Side-chain replacements in a minibinder against a DUF6883 domain-containing protein

The site on this DUF6883 domain-containing protein posed a mixed chemical problem. Aromatic and aliphatic side chains lay among lysines and carboxylates, so a binder had to cover greasy surface while accommodating charges that are costly to take out of water.

The target sequence: MKIPNNNLSFVADNKITEYLLSDIHEIGKHKADFFKRFGFDLSDVETFKYSLIQHSIDRDIEETKDSDFGIKYELKCEIKTPDDRNPCIVTVWIVENGQEEPKLVTAYPAK

The starting binder, 72 residues with two helices: GNEDMTYDQVLEIYNALFAQFEILAAEVGRRAKAGEFSPAQLAAQQEKLKDMQLAMEVSRDQLRELKAEMQQ

In silico complex, binder last:
Amino acid sequence: MKIPNNNLSFVADNKITEYLLSDIHEIGKHKADFFKRFGFDLSDVETFKYSLIQHSIDRDIEETKDSDFGIKYELKCEIKTPDDRNPCIVTVWIVENGQEEPKLVTAYPAK
Amino acid sequence: GNEDMTYDQVLEIYNALFAQFEILAAEVGRRAKAGEFSPAQLAAQQEKLKDMQLAMEVSRDQLRELKAEMQQ
Repeated sequence: MKIPNNNLSFVADNKITEYLLSDIHEIGKHKADFFKRFGFDLSDVETFKYSLIQHSIDRDIEETKDSDFGIKYELKCEIKTPDDRNPCIVTVWIVENGQEEPKLVTAYPAK
Repeated sequence: GNEDMTYDQVLEIYNALFAQFEILAAEVGRRAKAGEFSPAQLAAQQEKLKDMQLAMEVSRDQLRELKAEMQQ
């Protein structure tokens, strides 16, 4: 089962630049180190954005959770990476109350 | 695996998100009271605060799950 409206999946650029691939942001450093090892880089934000969006299209719902802001979907496993190692990750998406598009909340390495 | 998120790593993320959320929320509140935002600017700040709250929700979920695994 796929998340609803995954043809509308959205990733804000600043989620990537300020968090998921940021070297200097305390919050994202451990995740940034992981994603950079598989070939993602701040010189090409669009490649990471499209890999995350493709993850939302290709992967099945692992878990659905309520949020104060809507419904969260956790998707697992393989993400397409530039080095083709395609590691297992979780991406978390929110469909906010009254909205249609899934919006990326975060991503992290998975077991 | 060495690539998995540990409880301490997720806790560090949660604490950093909380600290940054508190700073931004106070700044947005102060500037809103001072009339420094257009309606569109205020909406953008509120959206950023919501994004941070969502990230904190996810981190709390991860911490709860990791704690349950440690107690099995």

Every structure and outcome here reflected a computational prediction of the interface, and none was measured in a laboratory. Each variant was made from the best design so far, the current lead, and compared with it.

1. L54W replaced a leucine in the binder's second helix that rested against target F69, I94 and V105. The predicted outcome for engagement of the target was a large loss, and the starting design remained the current lead. No reliable bound arrangement emerged, so the new contacts were unknown. The indole was plausibly too bulky for the space leucine had filled.

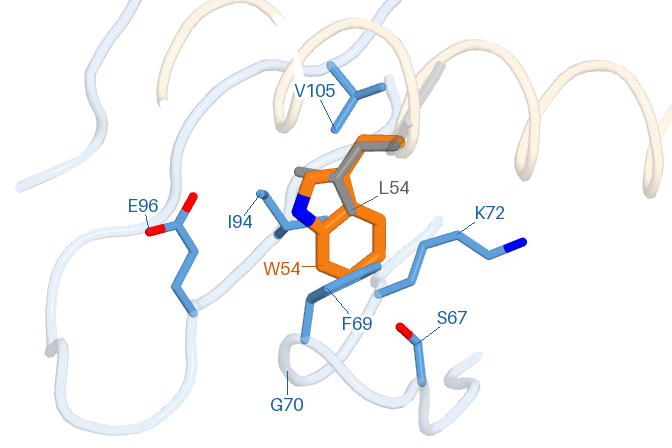
L54W, with the old side chain gray, the new one orange, and target residues including F69, I94 and V105 blue. Throughout, dashed lines are the polar contacts of just the one model drawn; the text goes by what most predictions agree on, which may be fewer bonds.

2. A55E changed the neighboring alanine, which only grazed target V105. When it was introduced, the modelled complex was tighter, and this variant became the current lead. The glutamate formed a salt bridge with target K15 and lay against target Y19, hydrogen bonding to it. The gain probably came from reaching polar partners that a methyl group could not use.

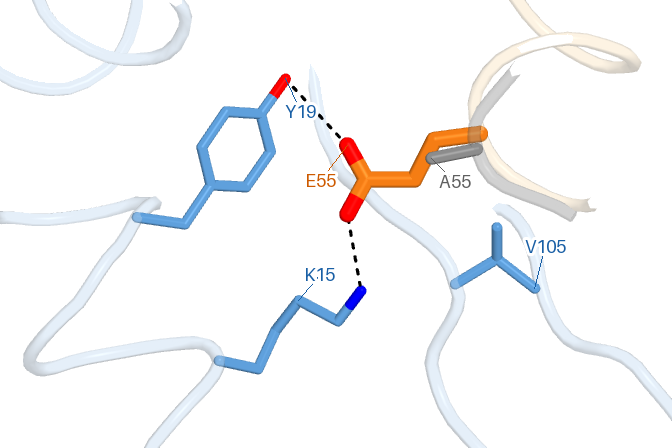
A55E beside target K15, Y19 and V105.

3. I13E put a charge in the first helix, where isoleucine had touched target I27. With this replacement, the complex was predicted to form more readily, and it was carried forward. The glutamate lay along target Y19 and K31, hydrogen bonding to the first and pairing with the charge of the second, while binder E12 gained a hydrogen bond to target H30. These polar interactions apparently outweighed the nonpolar contacts given up.

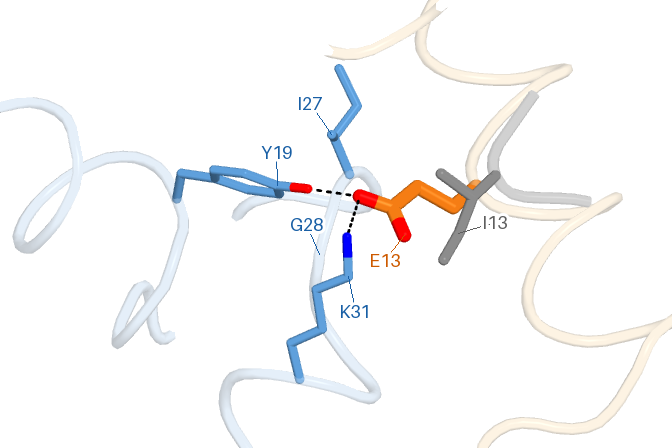
I13E among target Y19, I27, G28 and K31.

4. E3Y/D4A altered the binder's N-terminal loop, where E3 had touched target F34 and paired with R37, and D4 had hydrogen bonded to the backbone of target K111. Carrying both, the computed complex appeared more stable, and this variant became the current lead. The tyrosine nestled among target F34, R37, F38 and P109, and the alanine met target A110. A ring seemed well suited to that aromatic patch, although neither replacement was tested alone.

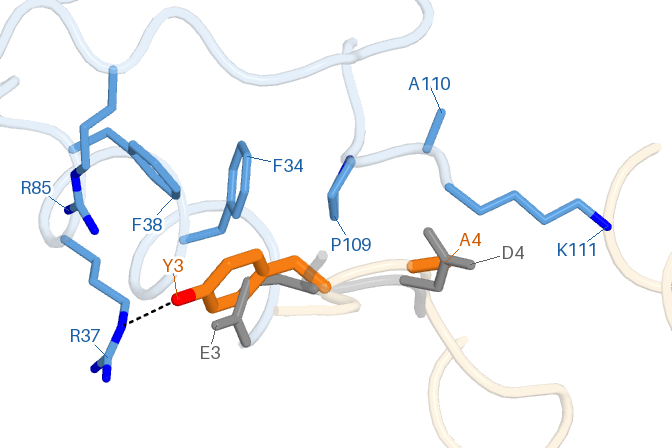
E3Y/D4A with target F34, R37, F38, P109, A110 and K111.

5. Q20R replaced a first-helix glutamine that leaned on target I27. The predicted outcome for engagement was essentially no change, so glutamine stayed. Arginine kept that contact and added a hydrogen bond to target H25, which perhaps only repaid the cost of ordering a flexible side chain.

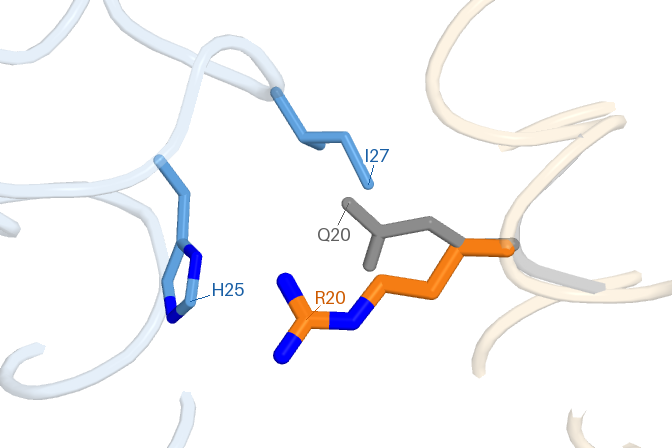
Q20R near target H25 and I27.

6. E13L/E65P removed two binder glutamates. E13 had engaged target Y19 and K31, while E65, in the second helix, had paired with target K65 near the target's acidic E63 and E74. When the pair was introduced, the modelled complex was weaker, and the current lead stood. Leucine touched target I27, as isoleucine once had, and proline made no lasting contact. Both the lost polar interactions and proline's tendency to disrupt helices could have contributed.

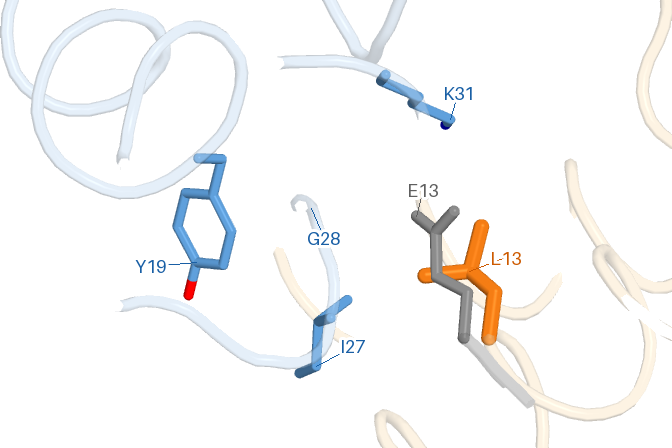
E13L with target Y19, I27 and K31.

7. D51E/L54F lengthened the aspartate paired with target K103 and enlarged the leucine seated on target F69, I94 and V105. After these replacements, the complex was expected to form far less readily, and neither was kept. Phenylalanine retained those neighbors and reached target E96, but the glutamate had no steady partner, and binder E57 lost its hydrogen bond to the backbone of target D68. Crowding at position 54 would fit the tryptophan result, though D51E may have shared the blame.

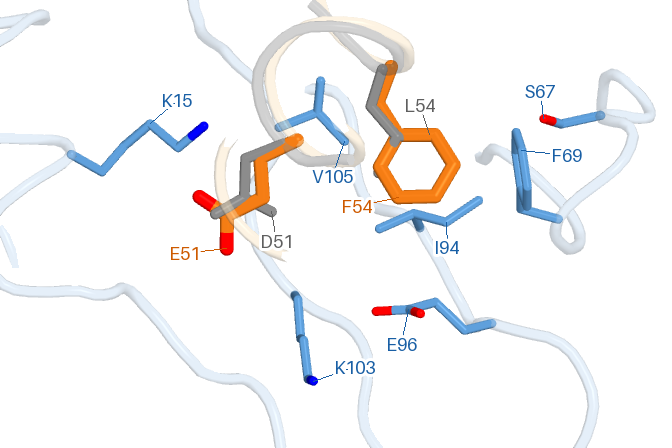
D51E/L54F with target F69, I94, E96, K103 and V105.

8. Y3K/E13Y exchanged the tyrosine in the target's F34 and F38 patch and the glutamate facing target Y19 and K31. Carrying these, the predicted complex appeared less stable than the current lead, which was retained. Lysine merely brushed target P109, and the new tyrosine touched target I27 and K31 without glutamate's polar bonds. Either the vacated patch or the broken salt bridge could have accounted for the loss.

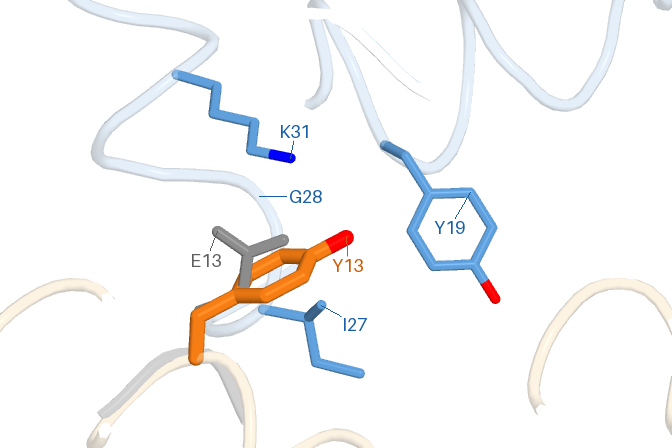
E13Y beside target Y19, I27 and K31.

9. D51F put an aromatic ring in place of the second-helix aspartate paired with target K103. The computed outcome for engagement was no real change, and aspartate was kept. Phenylalanine lay across target I94, K103 and V105, suggesting that nonpolar contact roughly compensated for the salt bridge.

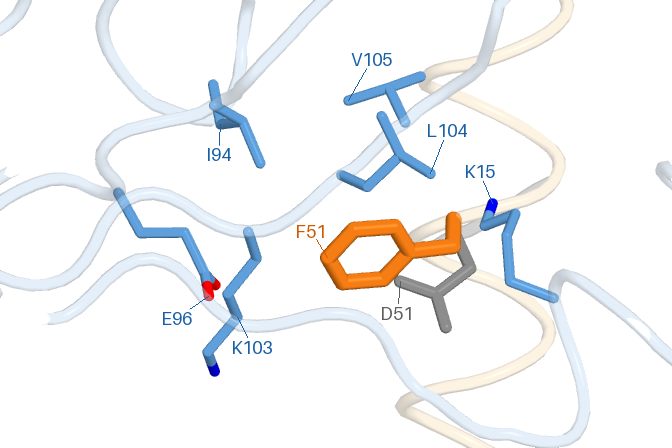
D51F near target I94, K103 and V105.

10. L17F/Q62A changed a first-helix leucine touching target I27 and a second-helix glutamine touching target Y108. When both were introduced, the modelled complex was weaker, and they were set aside. Phenylalanine reached target Y19 as well as I27, but alanine lost Y108, and binder M5 slipped off target P109. Those losses may have outweighed the gains, but the two replacements could not be judged separately.

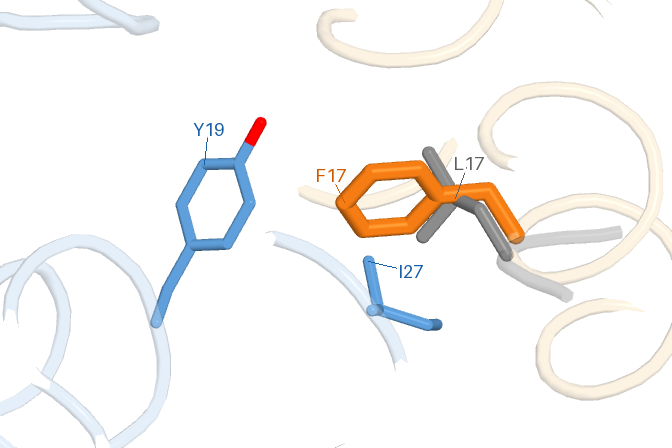
L17F with target Y19 and I27.

11. E57R reversed a charge in the second helix. The glutamate had hydrogen bonded to target S67 and the backbone of D68 and paired with target K72, despite the nearby D68 carboxylate. With the reversal, the complex was predicted to form much less readily, so glutamate stayed. Arginine paired with target D68 and touched F69, but the original bonds vanished. Losing them while bringing a long cation near target K72 probably cost more than the new salt bridge returned.

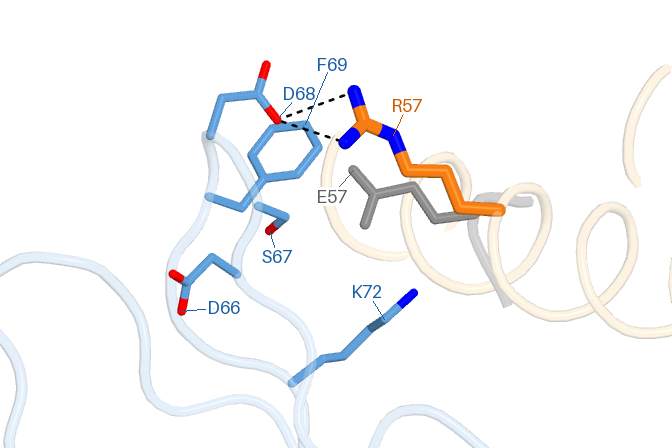
E57R among target S67, D68, F69 and K72.

12. Y3W enlarged the binder's loop residue lying among target F34, R37, F38 and P109. Carrying it, the computed complex appeared about as stable as the current lead, which kept its tyrosine. Tryptophan held the same neighbors and added target H30, including a hydrogen bond from its own backbone. Tyrosine had perhaps already captured most of what this patch offered.

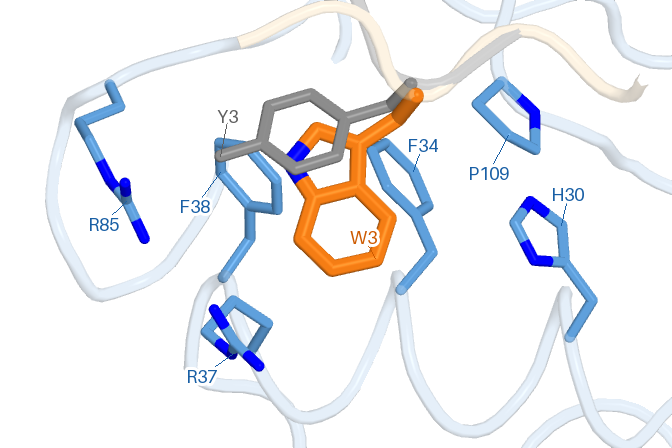
Y3W with target H30, F34, R37, F38 and P109.

13. E57S shortened the glutamate bonded to target S67, K72 and the D68 backbone. The predicted outcome for engagement was little or no change, and the current lead stood. Serine made a hydrogen bond to target K72. Unlike arginine, it remained a suitable partner for that lysine, and relief from repulsion by target D68 may have offset the bonds it surrendered.

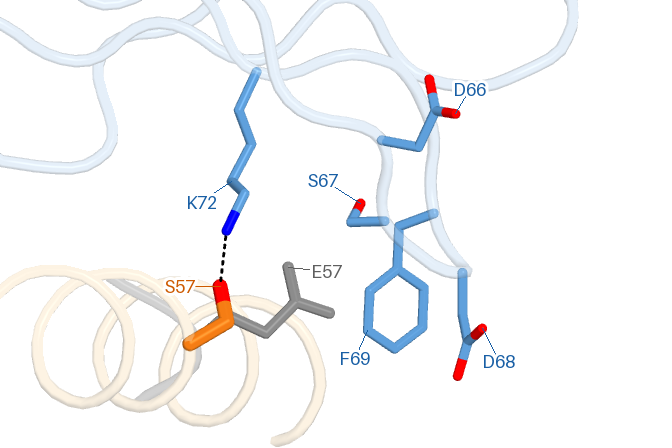
E57S beside target S67, D68 and K72.

14. K50L replaced a second-helix lysine that lay against target F69 and paired with target E96. When it was introduced, the modelled complex was scarcely different in strength, and lysine was retained. Leucine preserved the F69 contact, while the salt bridge disappeared, as did the one between binder E47 and target K103. Those ion pairs seemed to offer little net benefit.

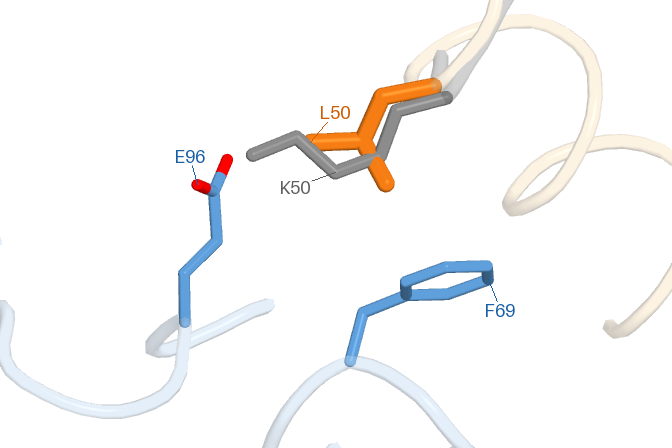
K50L near target F69 and E96.

15. N2Q lengthened a binder loop residue that only skimmed target K111. After this replacement, the complex was expected to form about as readily, and it was not adopted. Glutamine found no persistent partner, consistent with a position at the fringe of the interface.

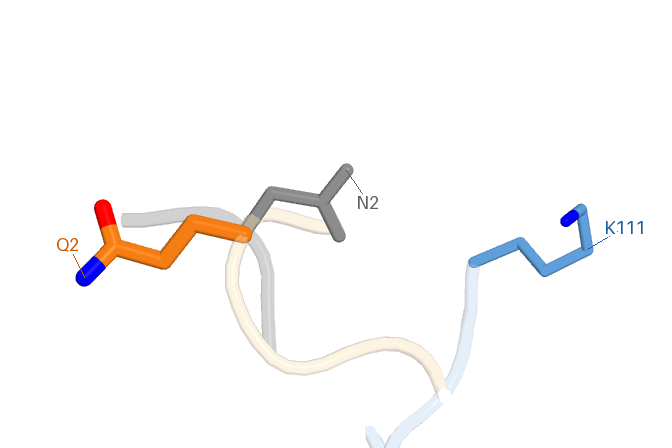
N2Q with target K111.

16. Q9I/Q53F made two binder glutamines hydrophobic, one in the first helix against target H30 and one in the second against target F69. Carrying both, the predicted complex appeared less stable than the current lead, so the glutamines stayed. Each new side chain kept the same neighbor, although binder E13 no longer lay closely against target K31. The contacts did not clearly explain the loss.

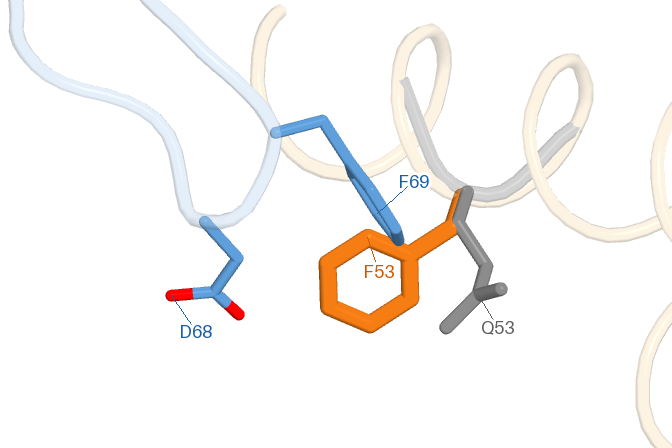
Q53F beside target D68 and F69.

17. E47D shortened a second-helix glutamate that paired with target K103 while sitting close to target E96. The computed outcome for engagement was no appreciable change, and glutamate remained. Aspartate had no steady contact, so an attraction and a repulsion were removed together and may have cancelled.

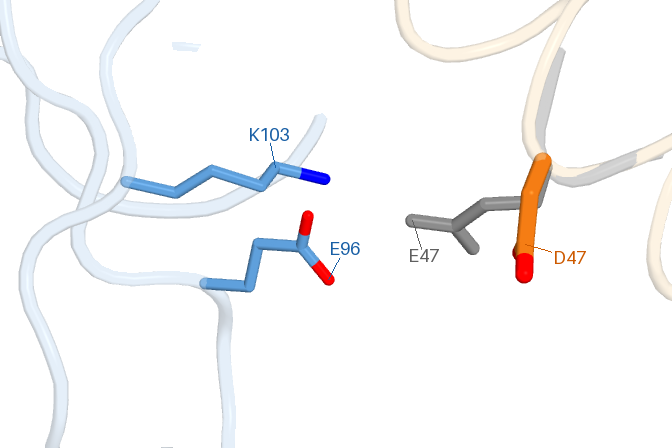
E47D near target E96 and K103.

18. M5W/V58M enlarged a loop methionine touching target H30, K31 and P109 and a second-helix valine seated on target V92 and T106. When the pair was introduced, the modelled complex was far weaker, and neither was kept. Both retained their neighbors, with tryptophan adding target Y108 and methionine target K72, yet binder E13 lost its close fit against target Y19 and K31, as did binder E57 against target S67. Extra bulk at either position may have shifted the binder in its seat.

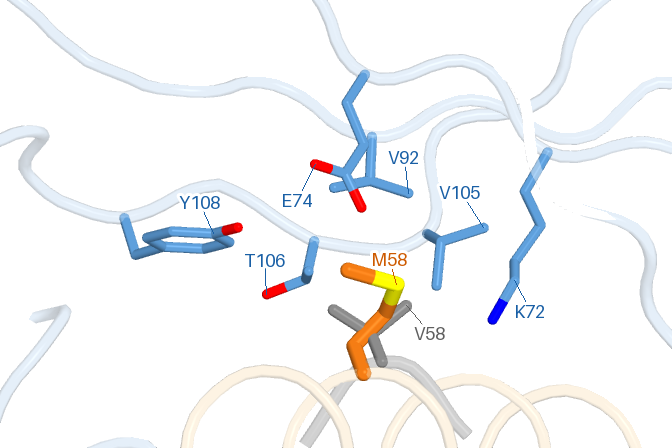
V58M with target K72, V92 and T106.

The best design overall was the fourth variant, carrying E3Y/D4A/I13E/A55E, and its predicted binding was far better than that of the start.

Its sequence: GNYAMTYDQVLEEYNALFAQFEILAAEVGRRAKAGEFSPAQLAAQQEKLKDMQLEMEVSRDQLRELKAEMQQ

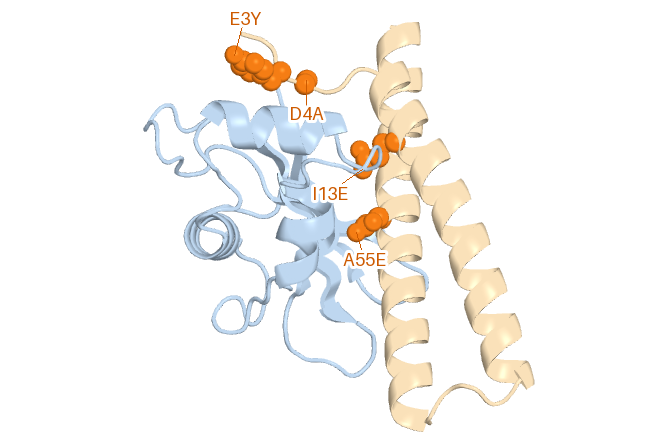
The whole final complex, with the target pale blue, the binder pale orange, and side chains that differ from the start as orange spheres.

Taken together, the predictions favored a compact nonpolar center flanked by well-matched polar groups. Binder L54 and V58 covered the target surface formed by F69, V92, I94, V105 and T106. Glutamates at binder positions 13 and 55, each beneficial as a single replacement, engaged target Y19 and paired with target K31 and K15, respectively. At binder position 3, with alanine beside it, tyrosine or tryptophan suited the patch around target F34 and F38. Position 57 accepted glutamate or serine, both able to bond to target K72, while binder positions 2, 20, 47, 50 and 51 tolerated the single replacements tried.

The clearest things to avoid were tryptophan at binder position 54 and arginine at 57. Paired replacements also counselled, less specifically, against extra bulk at 5, 54 and 58, removing the glutamate at 13, proline in the second helix, and trading interface glutamines for nonpolar residues. On this target, the predictions favored side chains that matched the local size and charge over those that simply touched more of the surface.